The target is RsfS, a bacterial ribosomal silencing factor that keeps the two ribosomal subunits from joining. The site addressed by the nanobody (VHH) binder combines a helical region rich in aromatic and aliphatic side chains with neighbouring strands and an acidic loop.

Target sequence: MKTIDKAKLCLRVVGERKAISPVLLEIGKLSSITDYFLVASGNSSRQVQAIVRHVSTQLKNNGFRLYGIEGEQEGHWVLMDYGDVVIHIFYQPFREFYDIEGLWVEAPRIHPAAPEETESEQ

Starting nanobody: QVQLVETGGGLVQPGGSLRLSCTASGFIFSQRIMTWYRQAPGKQRELVAVIQSTGGRTNYTDSVRGRFTISRDNTKNMVYLQMNSLKPEDTAVYYCNVPPSESWGQGTQVTVSS

This is the structural model for those sequences.
């Protein structure tokens, strides 16, 4: 599977749990640390943890190796390291404070396809 | 395993300055955001400042903005907090952290009193 297809799968999987404002950043064009960041939010630490559990289950079922996970206990910022894709799930106020996307303002963004609306947008 | 060692705390009068240091190990320092938190007696630990991996972008909680400056030296695996115009309400144990890690050092005590 190409890395972009893996990244797009991750983007779809977070949307299945109504993650807020999910976005892919093409990091590999600017740095060798990874190829993609996926950034998304939940409305609460519990929703963050639920998104993380769903992502973990779905990616395991697709045979992707989880190299590390941090922050799951508090659910404020959870980092899931899948190697060439790194997933960041935030409780929304922490996403705004840390602004990790601001470090990568020049990275191209890929947003989810808009065939359906999420309840969190309205 | 993440290891963080904070130093530089002490007793200072209101209006004074301190420089805190944090030595970090157990992760690739130059690739990580670093933060300072503080915890006053009887309160929850609170975010104070953040610095991006390259050192170019920073953010601060409102109560310290303009008075505190976070910086880093990626060649030494160190993060710093320059604290100026200190106030009694800045009294706390200060911790550095590599978010979203839930590992903490012992912290360093800062006491601001006349």

All structures and effects described here are computed, and none has been confirmed by experiment. Numbering is sequential along each chain and follows no antibody scheme.

On the target, the helices contribute F94, E96, F97, Y98, I100 and L103, the strands E70, W77 and L79, and the loops G71 to E74 and D99. In the starting complex, binder T35, Y37, L47 and V50 gather around target Y98. CDR2 lies along target F97, D99 and L103, while CDR3 covers target W77 and the acidic loop. Each variant is made from the best design so far and compared with it.

S53P in CDR2 is predicted to stabilize the complex. The serine only grazes target L103, whereas proline packs against it. A nonpolar ring suits a leucine neighbour and may also stiffen the loop. Elsewhere, binder E102 gains a hydrogen bond to the backbone of target Q73, and binder R32 loses its salt bridge with target E70. The substitution is carried forward.

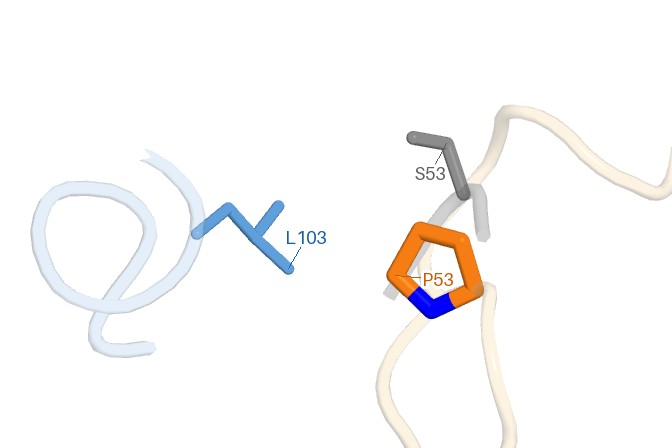
S53P beside target L103, with the old side chain in gray, the new one in orange and the target in blue. The close-ups each come from a single predicted structure, whose polar contacts are dashed; the discussion ignores those that don't recur across predictions.

With I33T in CDR1 and P100L in CDR3 together, the modelled interface deteriorates sharply. Beforehand, binder I33 rests on target L103, and binder P100 on target E70, W77 and L79. The variant cannot be placed reliably, so its new contacts are unknown. One substitution reduces nonpolar surface and the other frees the backbone, but this pairing cannot separate their effects. Neither is kept.

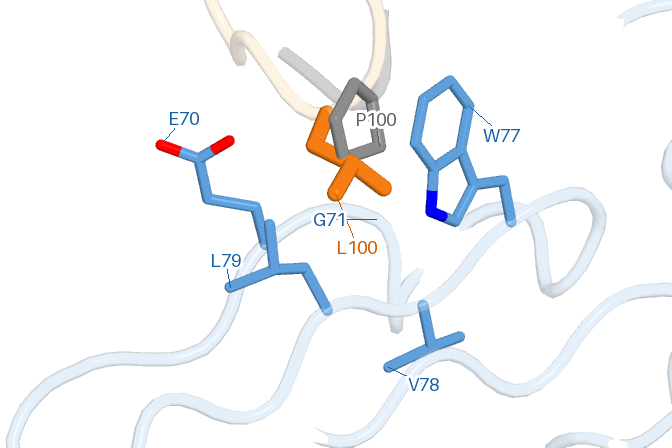
P100L laid onto the earlier design's pose, with target E70, G71, W77, V78 and L79.

The CDR1 substitution R32Y ranks far lower. The arginine now makes only marginal contact with target E70, and the tyrosine variant has no dependable binding pose. A positive charge may be useful near this acidic surface, or the aromatic ring may be hard to accommodate, but so slight a contact does not explain the size of the loss.

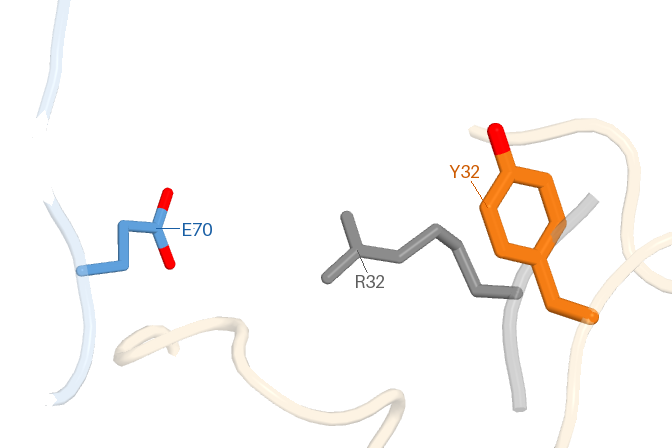
R32Y in relation to target E70.

For P100V in CDR3, the predicted effect is strongly negative. The proline sits against target E70, W77 and L79, and with valine no trustworthy arrangement of the complex emerges. Valine is nonpolar and of similar size, which suggests that the ring's shape or its restraint of the backbone matters more than hydrophobicity alone.

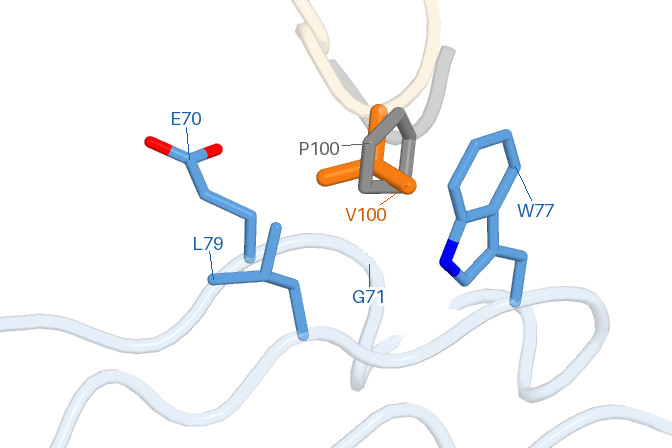
P100V with target E70, G71, W77 and L79.

P100L on its own gives a much lower predicted affinity. The proline's fit against target E70, W77 and L79 again gives way to an uncertain pose, so a longer aliphatic side chain is no remedy. This substitution is enough to account for the earlier loss alongside I33T, although the effect of I33T itself remains unknown.

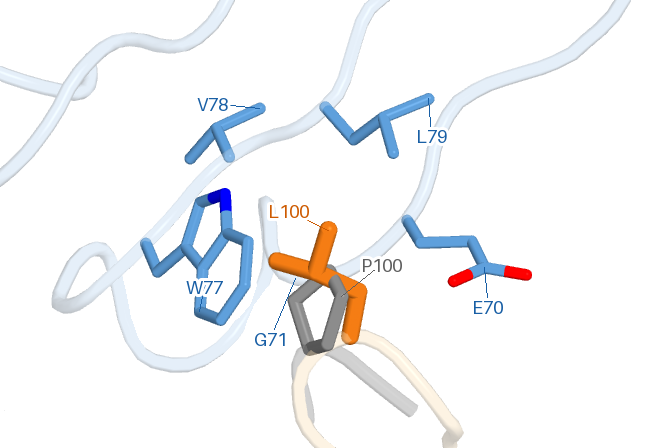
P100L superimposed on the earlier design's pose, near target E70, G71, W77, V78 and L79.

When R57Y is made in CDR2, the modelled interface improves. The arginine forms a salt bridge with target D99; the tyrosine instead lies against D99 and hydrogen-bonds to the backbone of target F97. Binder Q52 also gains a hydrogen bond to the backbone of target D99, and binder I33 comes into contact with target W77. A rigid ring with a polar tip plausibly holds this edge better than a flexible ion pair that competes with water. Y57 is retained.

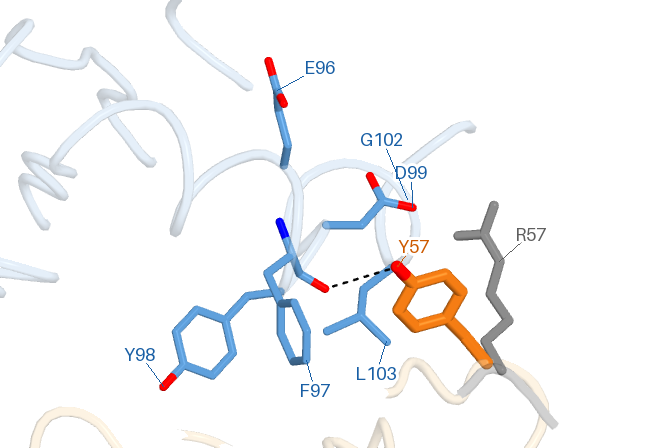
R57Y among target E96, F97, Y98, D99, G102 and L103.

P100L, now in the design carrying Y57, is predicted to destabilize the complex severely. Here the proline contacts target E70 and W77, and the leucine variant once more lacks a well-defined pose. The gain in CDR2 apparently does not relax the requirement in CDR3.

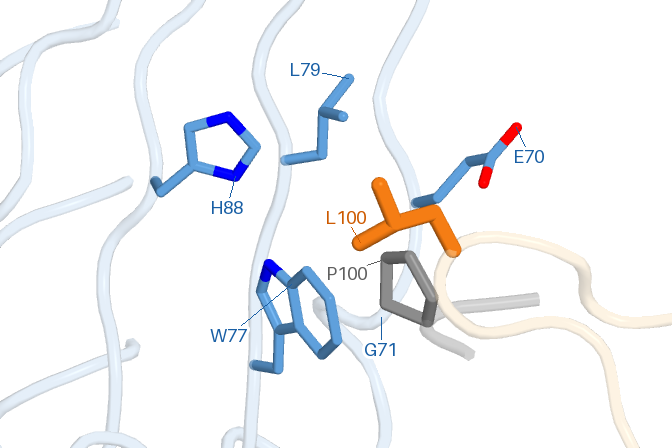
P100L with target E70, G71, W77, L79 and H88.

The variant with T54V in CDR2 ranks higher. Threonine has no persistent contact with the target, while valine just brushes target L103. Exchanging a hydroxyl for a methyl preserves the branched shape and may suit the nonpolar surroundings of that leucine, though such a light contact is only a partial explanation. This variant becomes the best design so far.

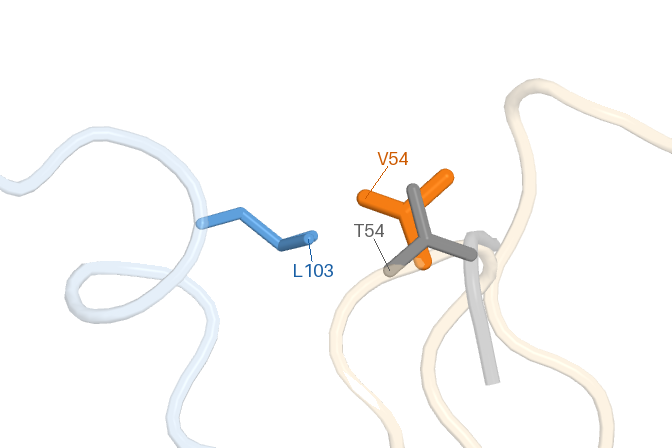
T54V next to target L103.

R32K in CDR1 combined with S101L in CDR3 has a positive predicted effect. Neither arginine nor lysine at binder position 32 holds a steady target contact, and the charge is conserved. Binder S101 makes a backbone hydrogen bond to target E70, whereas leucine only skims that residue. These contacts do not account for the gain, and it cannot be assigned to either substitution alone. Both are carried forward.

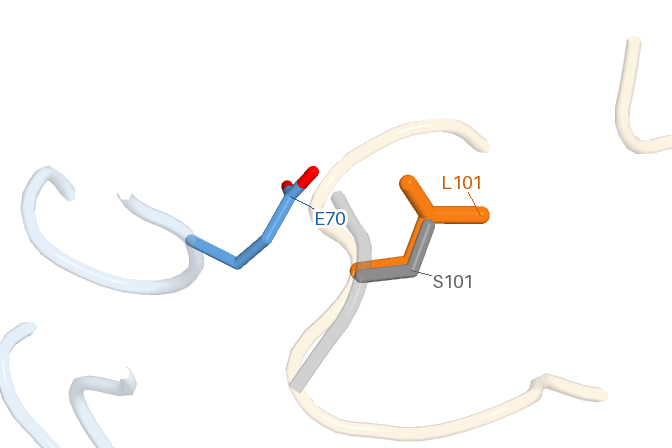
S101L beside target E70.

With V50L in CDR2, predicted affinity is far lower. Both side chains pack against target F97 and Y98, but in the variant binder Y57 loses its hydrogen bond to the backbone of target F97. The likely reading is that valine already fills the available space, and that the larger leucine displaces neighbouring contacts.

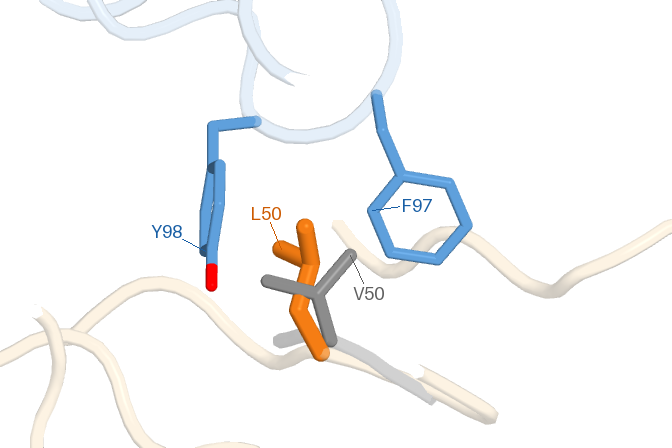
V50L facing target F97 and Y98.

At the same position, V50D is predicted to destabilize the complex greatly. Valine's contact with target F97 and Y98 is nonpolar, and the aspartate variant finds no reliable placement. Burying a carboxylate against two aromatic rings would probably strip it of water without offering a countercharge. Together, the two variants point to a position that is selective for both size and polarity, and V50 stays.

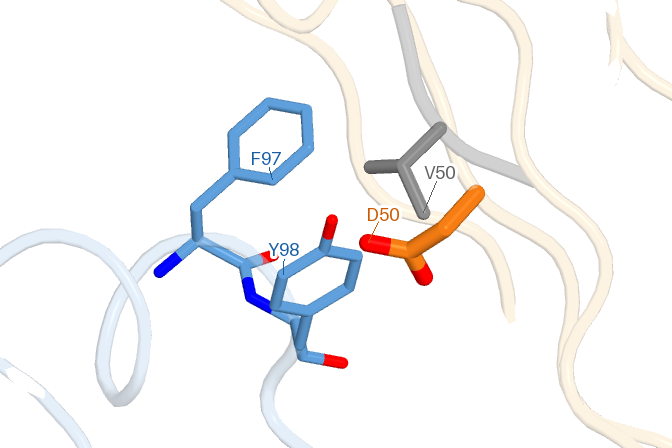
V50D with target F97 and Y98.

P99S in CDR3 ranks far below the best design so far. Serine keeps the proline's contacts with target W77 and Y98 and even adds a hydrogen bond to Y98. However, the adjacent binder P100 loses both its packing against target E70 and its backbone-to-backbone hydrogen bond with target G71, while binder L101 settles against E70. P99 therefore seems to set the shape of the loop, a role for which the added hydrogen bond does not compensate.

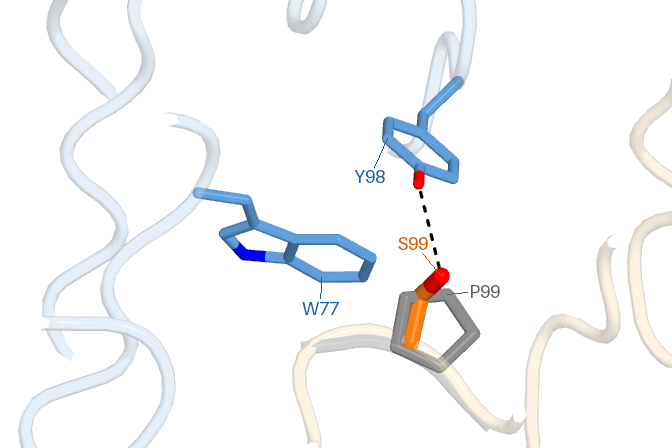
P99S alongside target W77 and Y98.

Under the reversion Y57R, the modelled interface deteriorates markedly. The salt bridge with target D99 returns, but the tyrosine's hydrogen bond to the backbone of target F97 disappears, as does the bond from binder Q52 to the backbone of target D99. This mirrors R57Y and supports the inference that ring packing and backbone hydrogen bonds are worth more here than charge pairing.

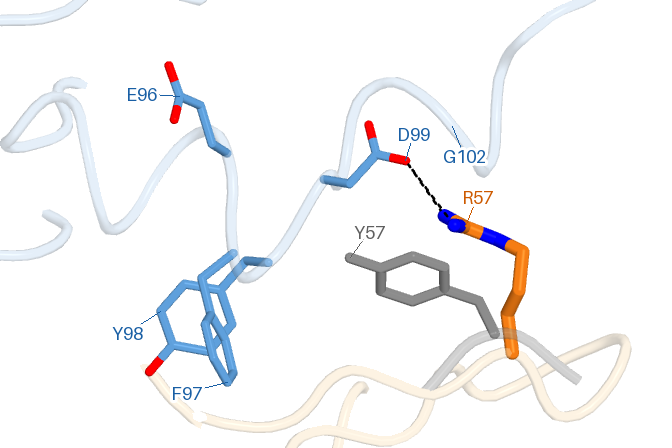
Y57R among target E96, F97, Y98, D99 and G102.

Q52V in CDR2 has a large negative predicted effect. The glutamine hydrogen-bonds to the backbone of target Y98 and D99 while leaning on target L103, and the valine variant yields no credible pose. Valine is shorter and has no polar side-chain group, so it presumably cannot replace this anchorage to the main chain.

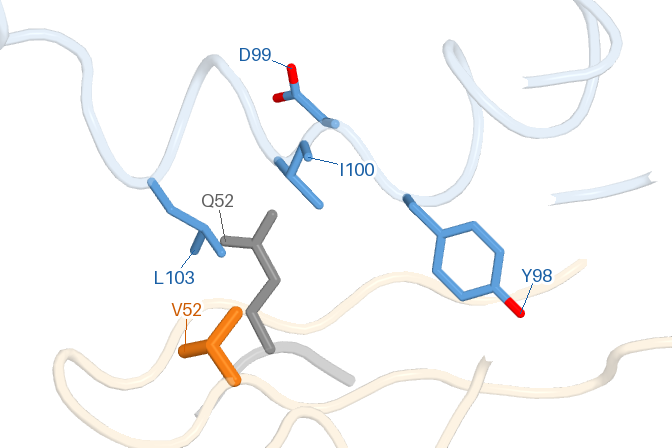
Q52V with target Y98, D99, I100 and L103.

The pair P53A in CDR2 and P99A in CDR3 lowers predicted affinity substantially. Alanine at binder position 53 loses the proline's contact with target L103, while alanine at 99 still touches target W77 and Y98. Binder I33 parts from target I100, and binder Q52 loses its bond to the backbone of target D99, although binder E102 gains packing against target E74. Removing two prolines may loosen both loops, but the share of each is unresolved. Both prolines remain.

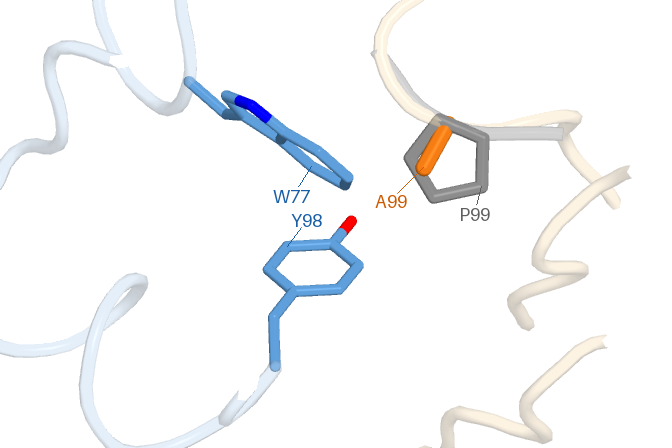
P99A beside target W77 and Y98.

The Q52R variant ranks much lower. Arginine hydrogen-bonds to the backbone of target D99 and G102, forms a salt bridge with D99, and packs against G102 and L103. Yet the glutamine's bond to the backbone of target Y98 is gone, along with that from binder Y57 to target F97. As with Q52V, the result suggests that glutamine's particular length and amide group fit this stretch of backbone, and that new contacts need not make up for displaced ones.

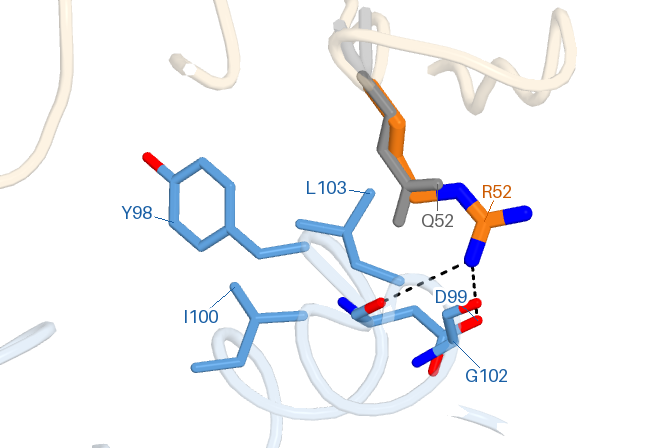
Q52R among target Y98, D99, I100, G102 and L103.

E102D in CDR3 is predicted to destabilize the complex. The glutamate lies against target G71 and Q73 and hydrogen-bonds to the backbone of Q73 and E74, despite the nearby negative charge of E74. Aspartate, one methylene shorter, loses those contacts but stays close to the like charge. It appears to retain the repulsion without the reach that offsets it, and E102 is kept.

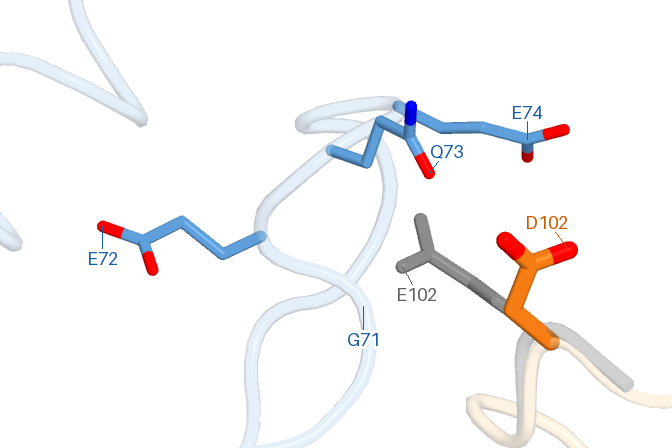
E102D with target G71, E72, Q73 and E74.

The best design overall carries R32K, S53P, T54V, R57Y and S101L. It ranks far higher than the starting nanobody, and its interface is predicted with confidence.

Final nanobody: QVQLVETGGGLVQPGGSLRLSCTASGFIFSQKIMTWYRQAPGKQRELVAVIQPVGGYTNYTDSVRGRFTISRDNTKNMVYLQMNSLKPEDTAVYYCNVPPLESWGQGTQVTVSS

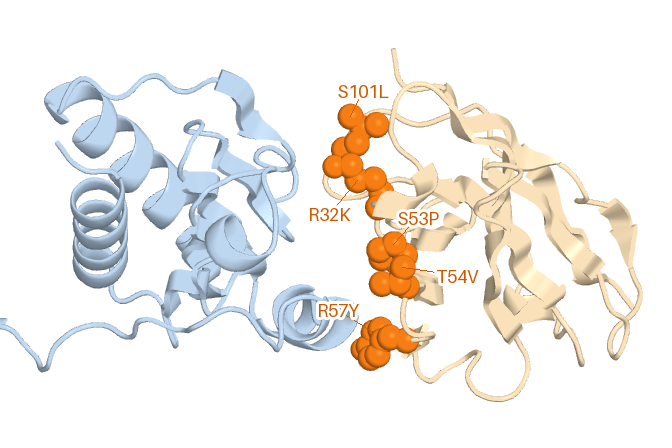
The whole final complex, with the target in pale blue, the binder in pale orange and the side chains that differ from the start as orange spheres.

Against this target, the predictions favor a closely fitted surface around target F97 and Y98. Binder I33, T35, L47 and V50 supply the packing, while binder Y37 hydrogen-bonds to Y98 and binder N59 to the backbone of F97. Of these, only position 50 is varied alone, and it calls for a small nonpolar side chain. Along the target backbone from F97 to D99, the preferred partners are neutral hydrogen-bonding residues, glutamine at binder position 52 and tyrosine at 57. Beside target L103, nonpolar proline at 53 and valine at 54 are favored over small hydroxyl-bearing residues.

In CDR3, the predictions favor prolines at 99 and 100 over target W77, and a glutamate at 102 long enough to reach the backbone of the acidic loop. Binder K32 and L101 are supported only as a pair. The changes to avoid are replacing either CDR3 proline, adding bulk or negative charge at 50, placing tyrosine at 32, shortening the side chain at 52 or 102, and trading the hydrogen-bond arrangement at 52 or 57 for an arginine salt bridge with target D99.